The target was a peroxidase from Klebsiella.

Target sequence: MLEQRTLTDKGIFYTPGGLPRAERELAATVTSKINGCIYCASVHARKAAQLAKDETAVDTLLAVTPGENLSDGQSPRWQAEIDAAAALSVTPPGLNARHLAALDEQGLDTLAQLDLLQSAAFFAWANRLMLTLGEPWRE

Starting minibinder sequence: SPPEQFMLFISDLMDAARHSPRVARLRDRFFDALERRDTARAERLARELIDEVARFMREQGDDLLDPEKVSPKAVAIFWQAYLDAQ

Co-folded model of the target and the binder:
Amino acid sequence: MLEQRTLTDKGIFYTPGGLPRAERELAATVTSKINGCIYCASVHARKAAQLAKDETAVDTLLAVTPGENLSDGQSPRWQAEIDAAAALSVTPPGLNARHLAALDEQGLDTLAQLDLLQSAAFFAWANRLMLTLGEPWRE
Amino acid sequence: SPPEQFMLFISDLMDAARHSPRVARLRDRFFDALERRDTARAERLARELIDEVARFMREQGDDLLDPEKVSPKAVAIFWQAYLDAQ
């Protein structure tokens, strides 16, 4: 009885693909930046940089000015990942078959693609709650 | 900052629960308290969960998470909202 409820609660904790955490954090960074959650973007970026051992790539992503392509200057794999996460994170969503093909080309199988997109979607949802539950920002 | 520490905890929890049976068991007990609407128990378990995630991360050489800066009440509210939206 209780195990069934627990299994349902574990849904977002289930890890269907082997996408490294650094790349799951990269997706969360992208969506947080798009949604304007500065605290969220900072946390995910710091984690991505630490785990990928690449502060320059993450700093480049965070420094992208409005209107510029978020994935400029990134490796082909990170470009595909950033482009897909960004497309999912805009309204209306622009994620399409070309994004998925680019991820395929970079060696992400279907389950790794799901890990990427789940990270972006979950943390986009979390961004909204964090602004309500967190401490006031600096004035 | 507390908002950064809150989000860091959420992200660390998701990873830690994949690799630590102790974190996974505490998470399960925490979610059970939320399902039952036992708010006092949920907050106590949230405190234990925050502390255990921080301890697990430190065992991995990662001390970015400061458990003292994460509110158990905020954590309980966050996950209750998640469950209620399902």
């Amino acid at each position: 009885m209780l195990e069934q409820r627990t299994l349902t609660d574990k849904g977002i904790f289930y890890t269907p693909g082997g996408l490294p955490r650094a790349e799951r954090e990269l997706a969360a960074t992208v969506t947080s930046k798009i949604n304007g959650c500065i605290y969220c973007a900072s946390v995910h970026a710091r984690k991505a940089a630490q785990l990928a051992k690449d502060e320059t790539a993450v700093d480049t992503l965070l420094a992208v000015t409005p209107g510029e392509n978020l994935s400029d200057g990134q490796s082909p794999r990170w470009q595909a990942e950033i482009d897909a996460a960004a497309a999912l994170s805009v309204t209306p969503p622009g994620l399409n078959a070309r994004h998925l093909a680019a991820l395929d080309e970079q060696g992400l199988d279907t389950l790794a693609q799901l890990d990427l997109l789940q990270s972006a979607a979950f943390f986009a949802w979390a961004n909204r709650l964090m602004l309500t539950l967190g401490e006031p920002w600096r004035e | 900052s507390p908002p950064e520490q809150f989000m860091l905890f959420i992200s660390d929890l998701m990873d830690a629960a994949r690799h630590s049976p102790r974190v996974a068991r505490l998470r399960d007990r925490f979610f059970d308290a939320l399902e039952r609407r036992d708010t006092a128990r949920a907050e106590r378990l949230a405190r234990e969960l925050i502390d255990e995630v921080a301890r697990f991360m430190r065992e991995q050489g990662d001390d970015l998470l400061d458990p003292e800066k994460v509110s158990p009440k905020a954590v309980a509210i966050f996950w209750q909202a998640y469950l209620d939206a399902q």

All structures and binding effects described here were computed, not measured.

## Variant 1: P3F, E4R, R27D

The P3F/E4R/R27D variant was predicted to bind worse than the reference, the best design so far, which here was the starting sequence. In binder helix 1, F3 added a contact with target M130, but R4 replaced a salt bridge to target R46 with a likely repulsion. In helix 2, D27 traded packing on target F13 for a hydrogen bond to Q118. The pose also changed, and no single edit could be blamed.

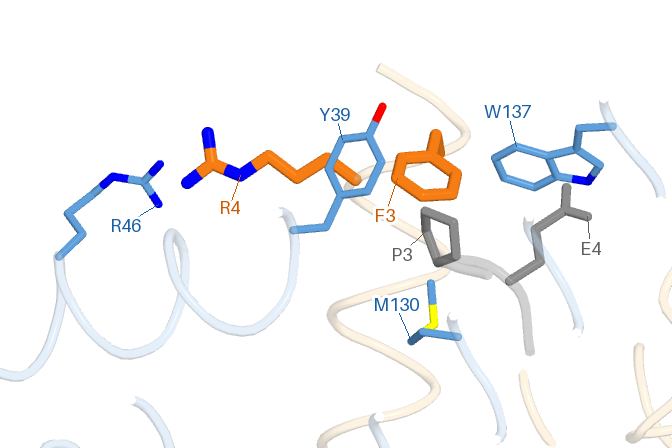
P3F and E4R near target Y39, R46 and M130, with the old binder laid onto the new pose (old side chains gray, new orange, target blue). These views use one predicted model apiece and draw its polar contacts as dashes; some don't hold up in repeat predictions, and the text doesn't count them.

## Variant 2: D62E

D62E was classified as affinity-neutral in the prediction. This binder loop residue kept its salt bridge to target K47, suggesting that either acid could reach the lysine. The reference was retained.

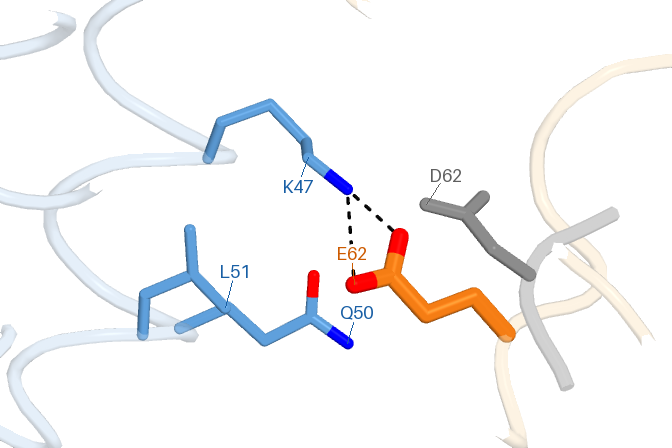
D62E with target K47, Q50 and L51.

## Variant 3: A17V

Predicted affinity was higher after A17V, which became the reference. The helix 1 alanine had only grazed target F13, whereas the larger, branched valine packed against the ring, probably burying more nonpolar surface. Binder I10 also gained contact with target F123, and binder R18 formed a salt bridge to target D115.

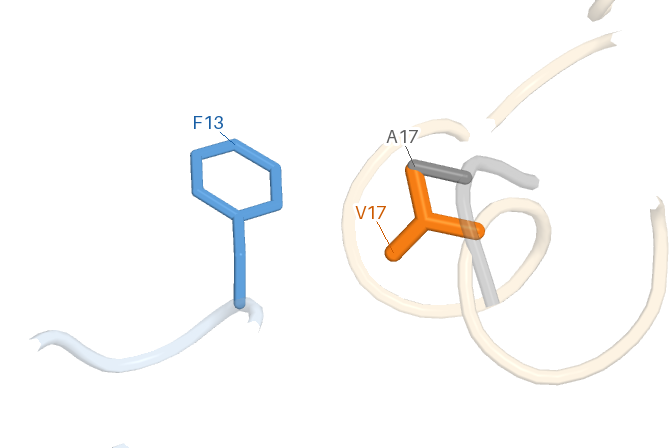
A17V with target F13.

## Variant 4: I77A

I77A was flagged as probably binding far more loosely than the reference. No reliable complex was modelled. Binder I77, in helix 4, had made no consistent target contact, so the contacts did not explain the loss.

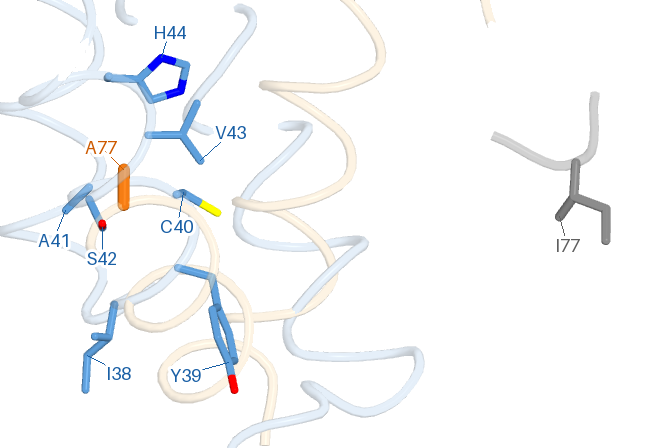
I77A, laid onto the earlier design's pose, with target residues I38 to H44.

## Variant 5: D12W, M57L, F78M, L83F

According to the prediction, combining D12W, M57L, F78M and L83F made binding far worse. The pose became uncertain. The edits removed the binder acid that paired with target R21 and K47, and the helix 4 ring that lay against target F122, W125, A126 and L129. Either loss could have mattered, as could the edits at the more peripheral binder positions 57 and 83.

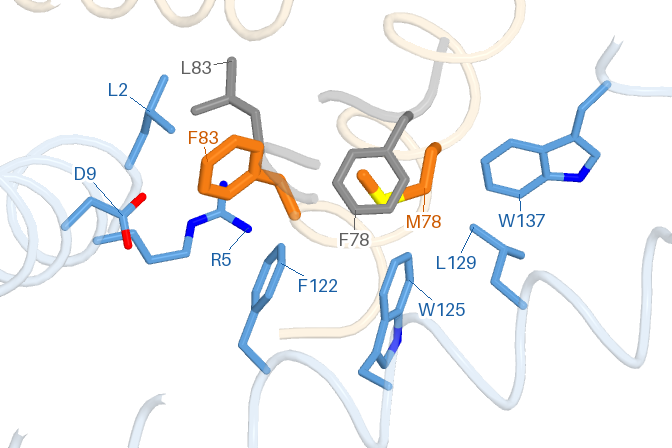
F78M and L83F near target D9, F122, W125 and L129.

## Variant 6: D12E

The computed classification of D12E was strongly affinity-reducing. Binder E12 still formed salt bridges to target R21 and K47, and the only contact lost was between binder L8 and target K47. This hardly accounted for so large an effect, although the longer acid may have fitted less well between the basic residues.

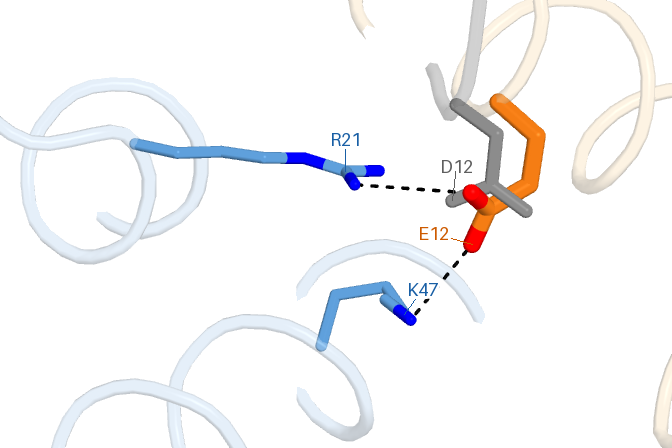
D12E with target R21 and K47.

## Variant 7: L83R

Modelled affinity turned out far lower with L83R. The helix 4 leucine had no persistent contact with the target, yet a long, charged replacement left the complex without a dependable pose. The contacts offered no explanation.

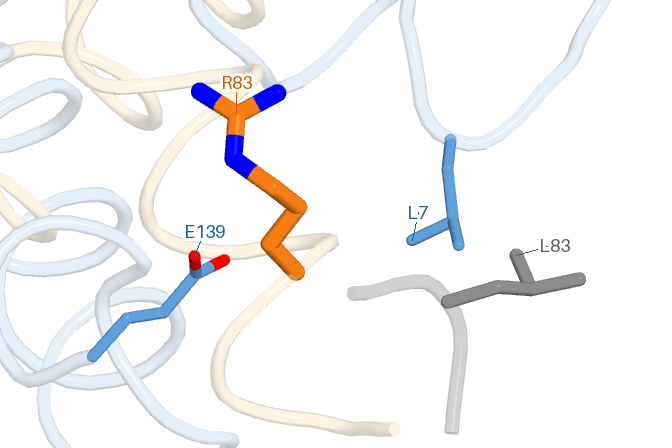
L83R, laid onto the earlier design's pose, with target L7 and E139.

## Variant 8: F6W, R27K, F78Y, L83Y

Together, F6W, R27K, F78Y and L83Y were flagged as likely to bind far more weakly. Binder W6 and K27 preserved contacts with target M130 and F13, respectively, and Y83 reached target R5. Binder Y78 lost contact with target F122, perhaps because its hydroxyl suited the nonpolar patch poorly, but this edit was not tested alone.

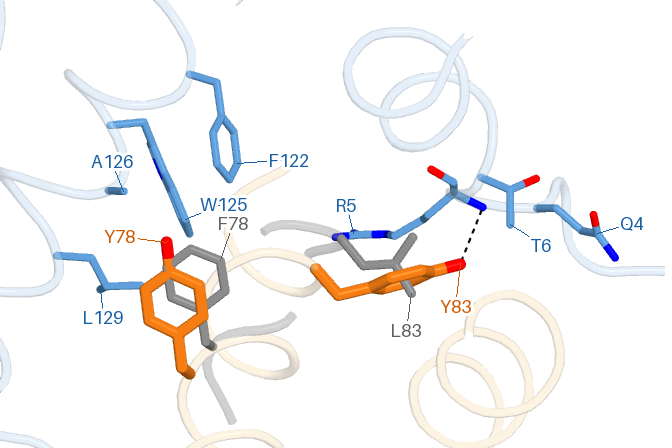
F78Y and L83Y near target R5, F122, W125 and L129.

## Variant 9: E4Q, S11N, F31Y, L64F

The E4Q/S11N/F31Y/L64F variant was predicted to bind far worse than the reference. It could not be placed on the target with confidence. Binder S11 had hydrogen-bonded to target R21 and E25, an arrangement the bulkier asparagine might have disrupted. The other edits altered residues facing target Y39 and V43, F13, and R46, so the cause remained unresolved.

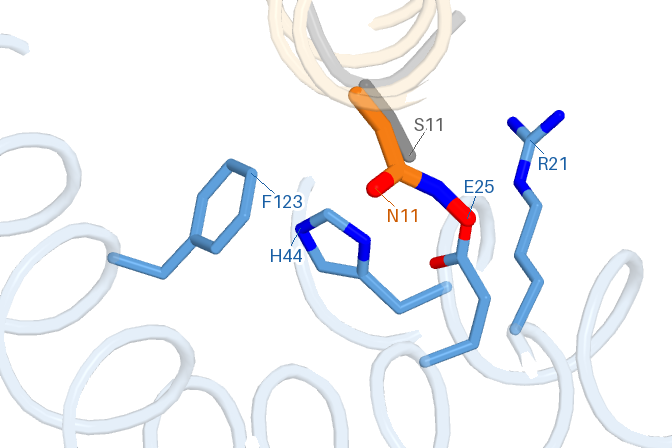
S11N with target R21, E25, H44 and F123.

## Variant 10: D12A

D12A was classed as strongly reducing the predicted affinity. Alanine gave up the salt bridges to target R21 and K47, while binder L8 and L13 lost contact with target K47 and F13. Taken with D12E, this suggested that the site needed both the charge and the short reach of aspartate.

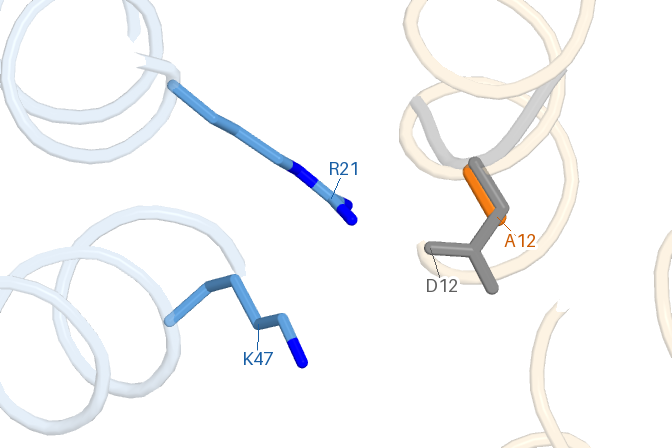
D12A with target R21 and K47.

## Variant 11: L13Q

Computed affinity fell steeply following L13Q. No trustworthy pose emerged. Binder L13 had rested against target F13, and a polar amide was probably a poor substitute in the nonpolar cluster around that ring.

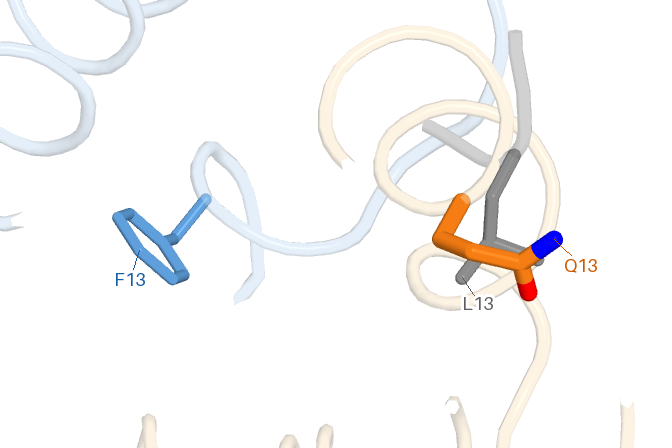
L13Q with target F13.

## Variant 12: Y82F

Y82F was flagged as probably indistinguishable from the reference in affinity. The helix 4 ring stayed against target F122 and W125 and added I12, while binder L13 lost contact with target F13. The hydroxyl appeared dispensable in this background, and the edit was not carried forward.

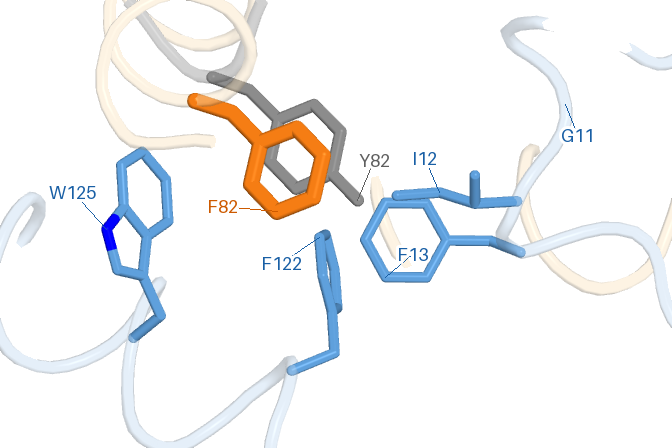
Y82F with target I12, F13, F122 and W125.

## Variant 13: M14Q, L64M, L83A

With M14Q, L64M and L83A, the binder was predicted to bind about as well as the reference. Binder Q14 kept target F122 but lost I12 and F13, and binder L13 and V17 also left that ring. Loop residue M64 gained packing against target R46 and K47, while A83 made no lasting contact. Gains and losses may have cancelled, and the reference was unchanged.

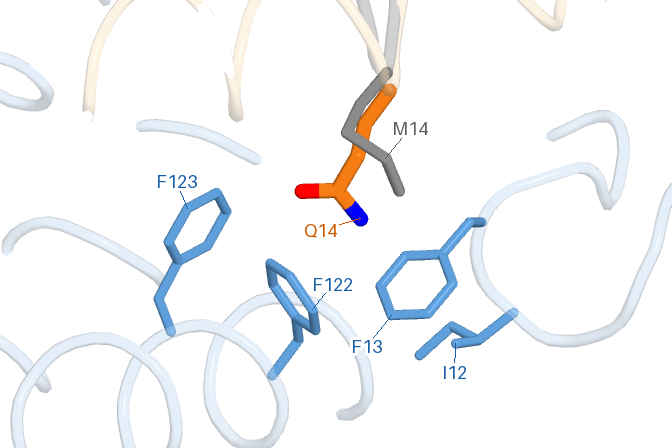
M14Q with target I12, F13, F122 and F123.

## Variant 14: R27S

The prediction classified R27S as affinity-reducing. The long arginine side chain in helix 2 had lain against target F13, which serine did not reach. Binder L13 and F31 lost the same partner, suggesting that a large side chain here helped to hold the surrounding packing together.

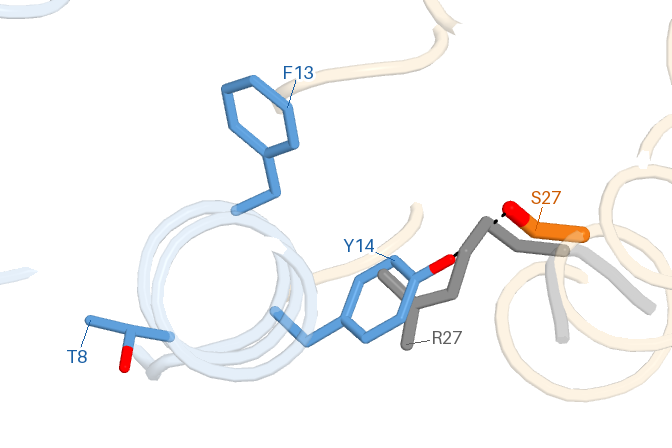
R27S with target T8, F13 and Y14.

## Variant 15: L8Y, L64D, A85P

Predicted affinity rose with L8Y, L64D and A85P, and all were carried into the new reference. Binder L64 had only brushed the basic patch of target R46 and K47, whereas D64 formed salt bridges to both. Binder Y8 kept target V43 and K47 and added R46, and P85 made no regular target contact. Charge pairing was a plausible contributor, but this variant did not isolate it.

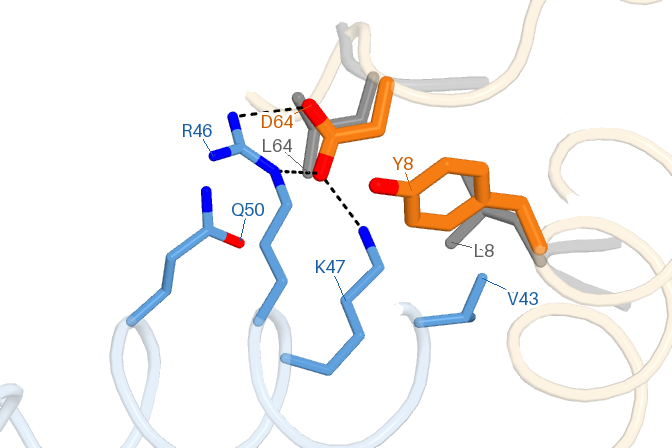
L8Y and L64D with target V43, R46, K47 and Q50.

## Variant 16: P85A

The reversion P85A was flagged as probably looser-binding than the reference. Neither residue held a contact with the target, so proline presumably helped indirectly, perhaps by restricting the binder's C-terminal loop. Elsewhere, binder R18 lost its salt bridge to target D115, although new hydrogen bonds formed to target S42 and T15.

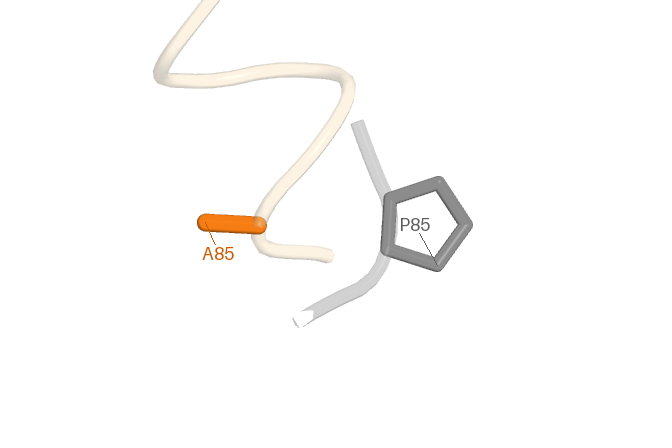
P85A, with no target residue close enough to be drawn.

## Variant 17: F6L, Y8L, R27I, I77A

The F6L/Y8L/R27I/I77A variant was predicted to bind better and became the reference. Binder R27 had by then only skimmed target D9, whereas I27 put a nonpolar side chain on target F13. Nearby, binder D28 gained a salt bridge to target K10. Binder L6 and A77 both packed against target W137, while L6 gave up target M130 and L8 gave up target R46.

Credit could not be divided among the edits. I77A had been strongly unfavorable alone in an earlier background, so its effect apparently depended on the surrounding sequence.

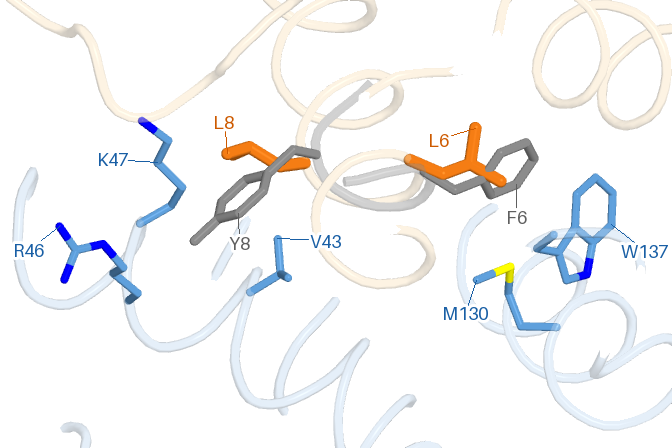
Y8L and F6L with target V43, R46, K47, M130 and W137.

## Variant 18: P3A, E35D, D64L

The combination of P3A, E35D and D64L was computed to be affinity-reducing. Binder A3 still touched target Y39, and D35 only approached target T6. Binder L64 packed against target R46 but could not replace the salt bridges to R46 and K47. That loss was the likeliest cause, though it was not tested separately.

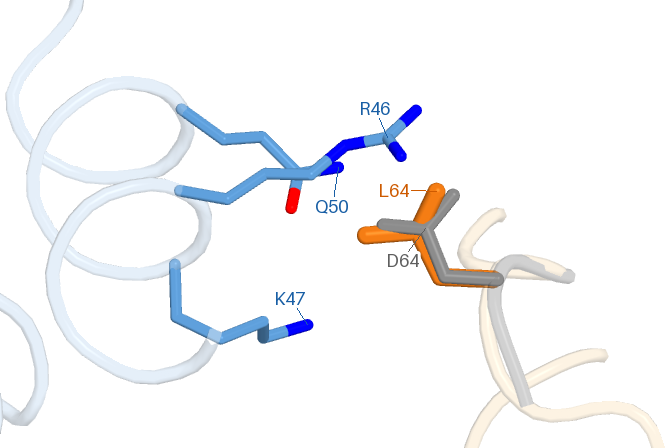
D64L with target R46, K47 and Q50.

## Variant 19: P2I, E35T, M57W

Modelled affinity was lower following P2I, E35T and M57W. Binder I2 gained a contact with target E139, T35 stayed clear of the interface, and W57 in helix 3 scarcely reached target R21. These small changes did not explain the decline.

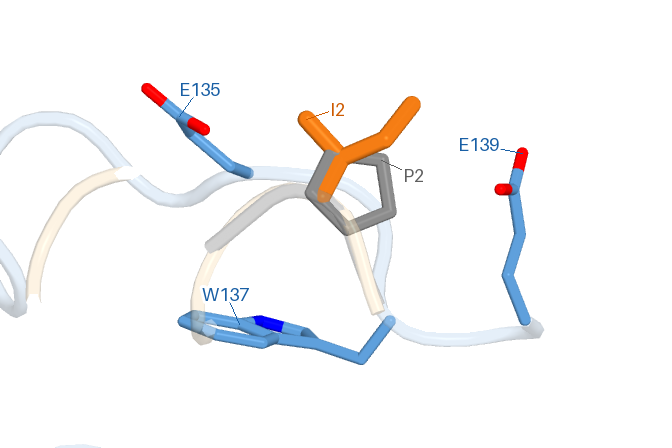
P2I with target E135, W137 and E139.

## Final design and target preferences

Variant 17 was the best design overall and was predicted to bind far better than the start, with a confidently modelled interface. Its net edits were F6L, A17V, R27I, L64D, I77A and A85P.

Final sequence: SPPEQLMLFISDLMDAVRHSPRVARLIDRFFDALERRDTARAERLARELIDEVARFMREQGDDDLDPEKVSPKAVAAFWQAYLDPQ

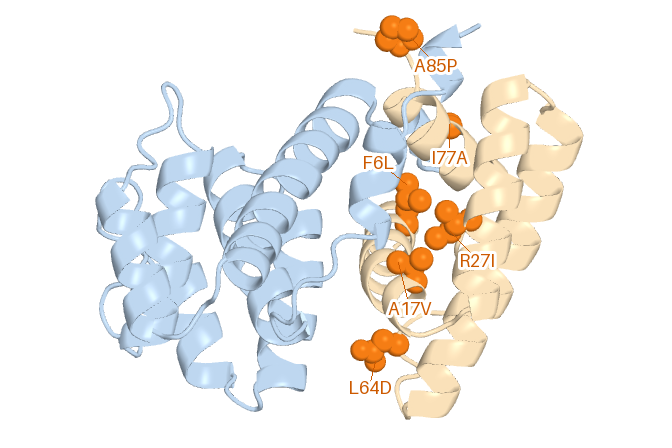
The final complex, with the target pale blue, the binder pale orange and side chains differing from the start as orange spheres.

The predictions favored nonpolar side chains around the target's aromatic residues. Binder L13, M14, V17, I27, F31 and W79 surrounded target F13, with valine preferred to alanine at position 17. Binder M7 and I10 covered target F123, the rings of F78 and Y82 lay against target F122 and W125, and L6, A74 and A77 met target W137.

Along the target's basic surface, the predictions favored acids. Binder position 12 called specifically for aspartate against target R21 and K47, whereas position 62 accepted either acid. Binder D64, paired with target R46 and K47, and D15, paired with target R24, extended this pattern, and the small S11 hydrogen-bonded to target R21 and E25. Proline was preferred at binder position 85 despite lying outside the interface.

The clearest things to avoid, by prediction, were lengthening or neutralizing binder D12, glutamine at position 13, serine at 27 and arginine at 83. A positive charge facing target R46 and replacements of binder F78 also looked unfavorable, but were tested only alongside other edits.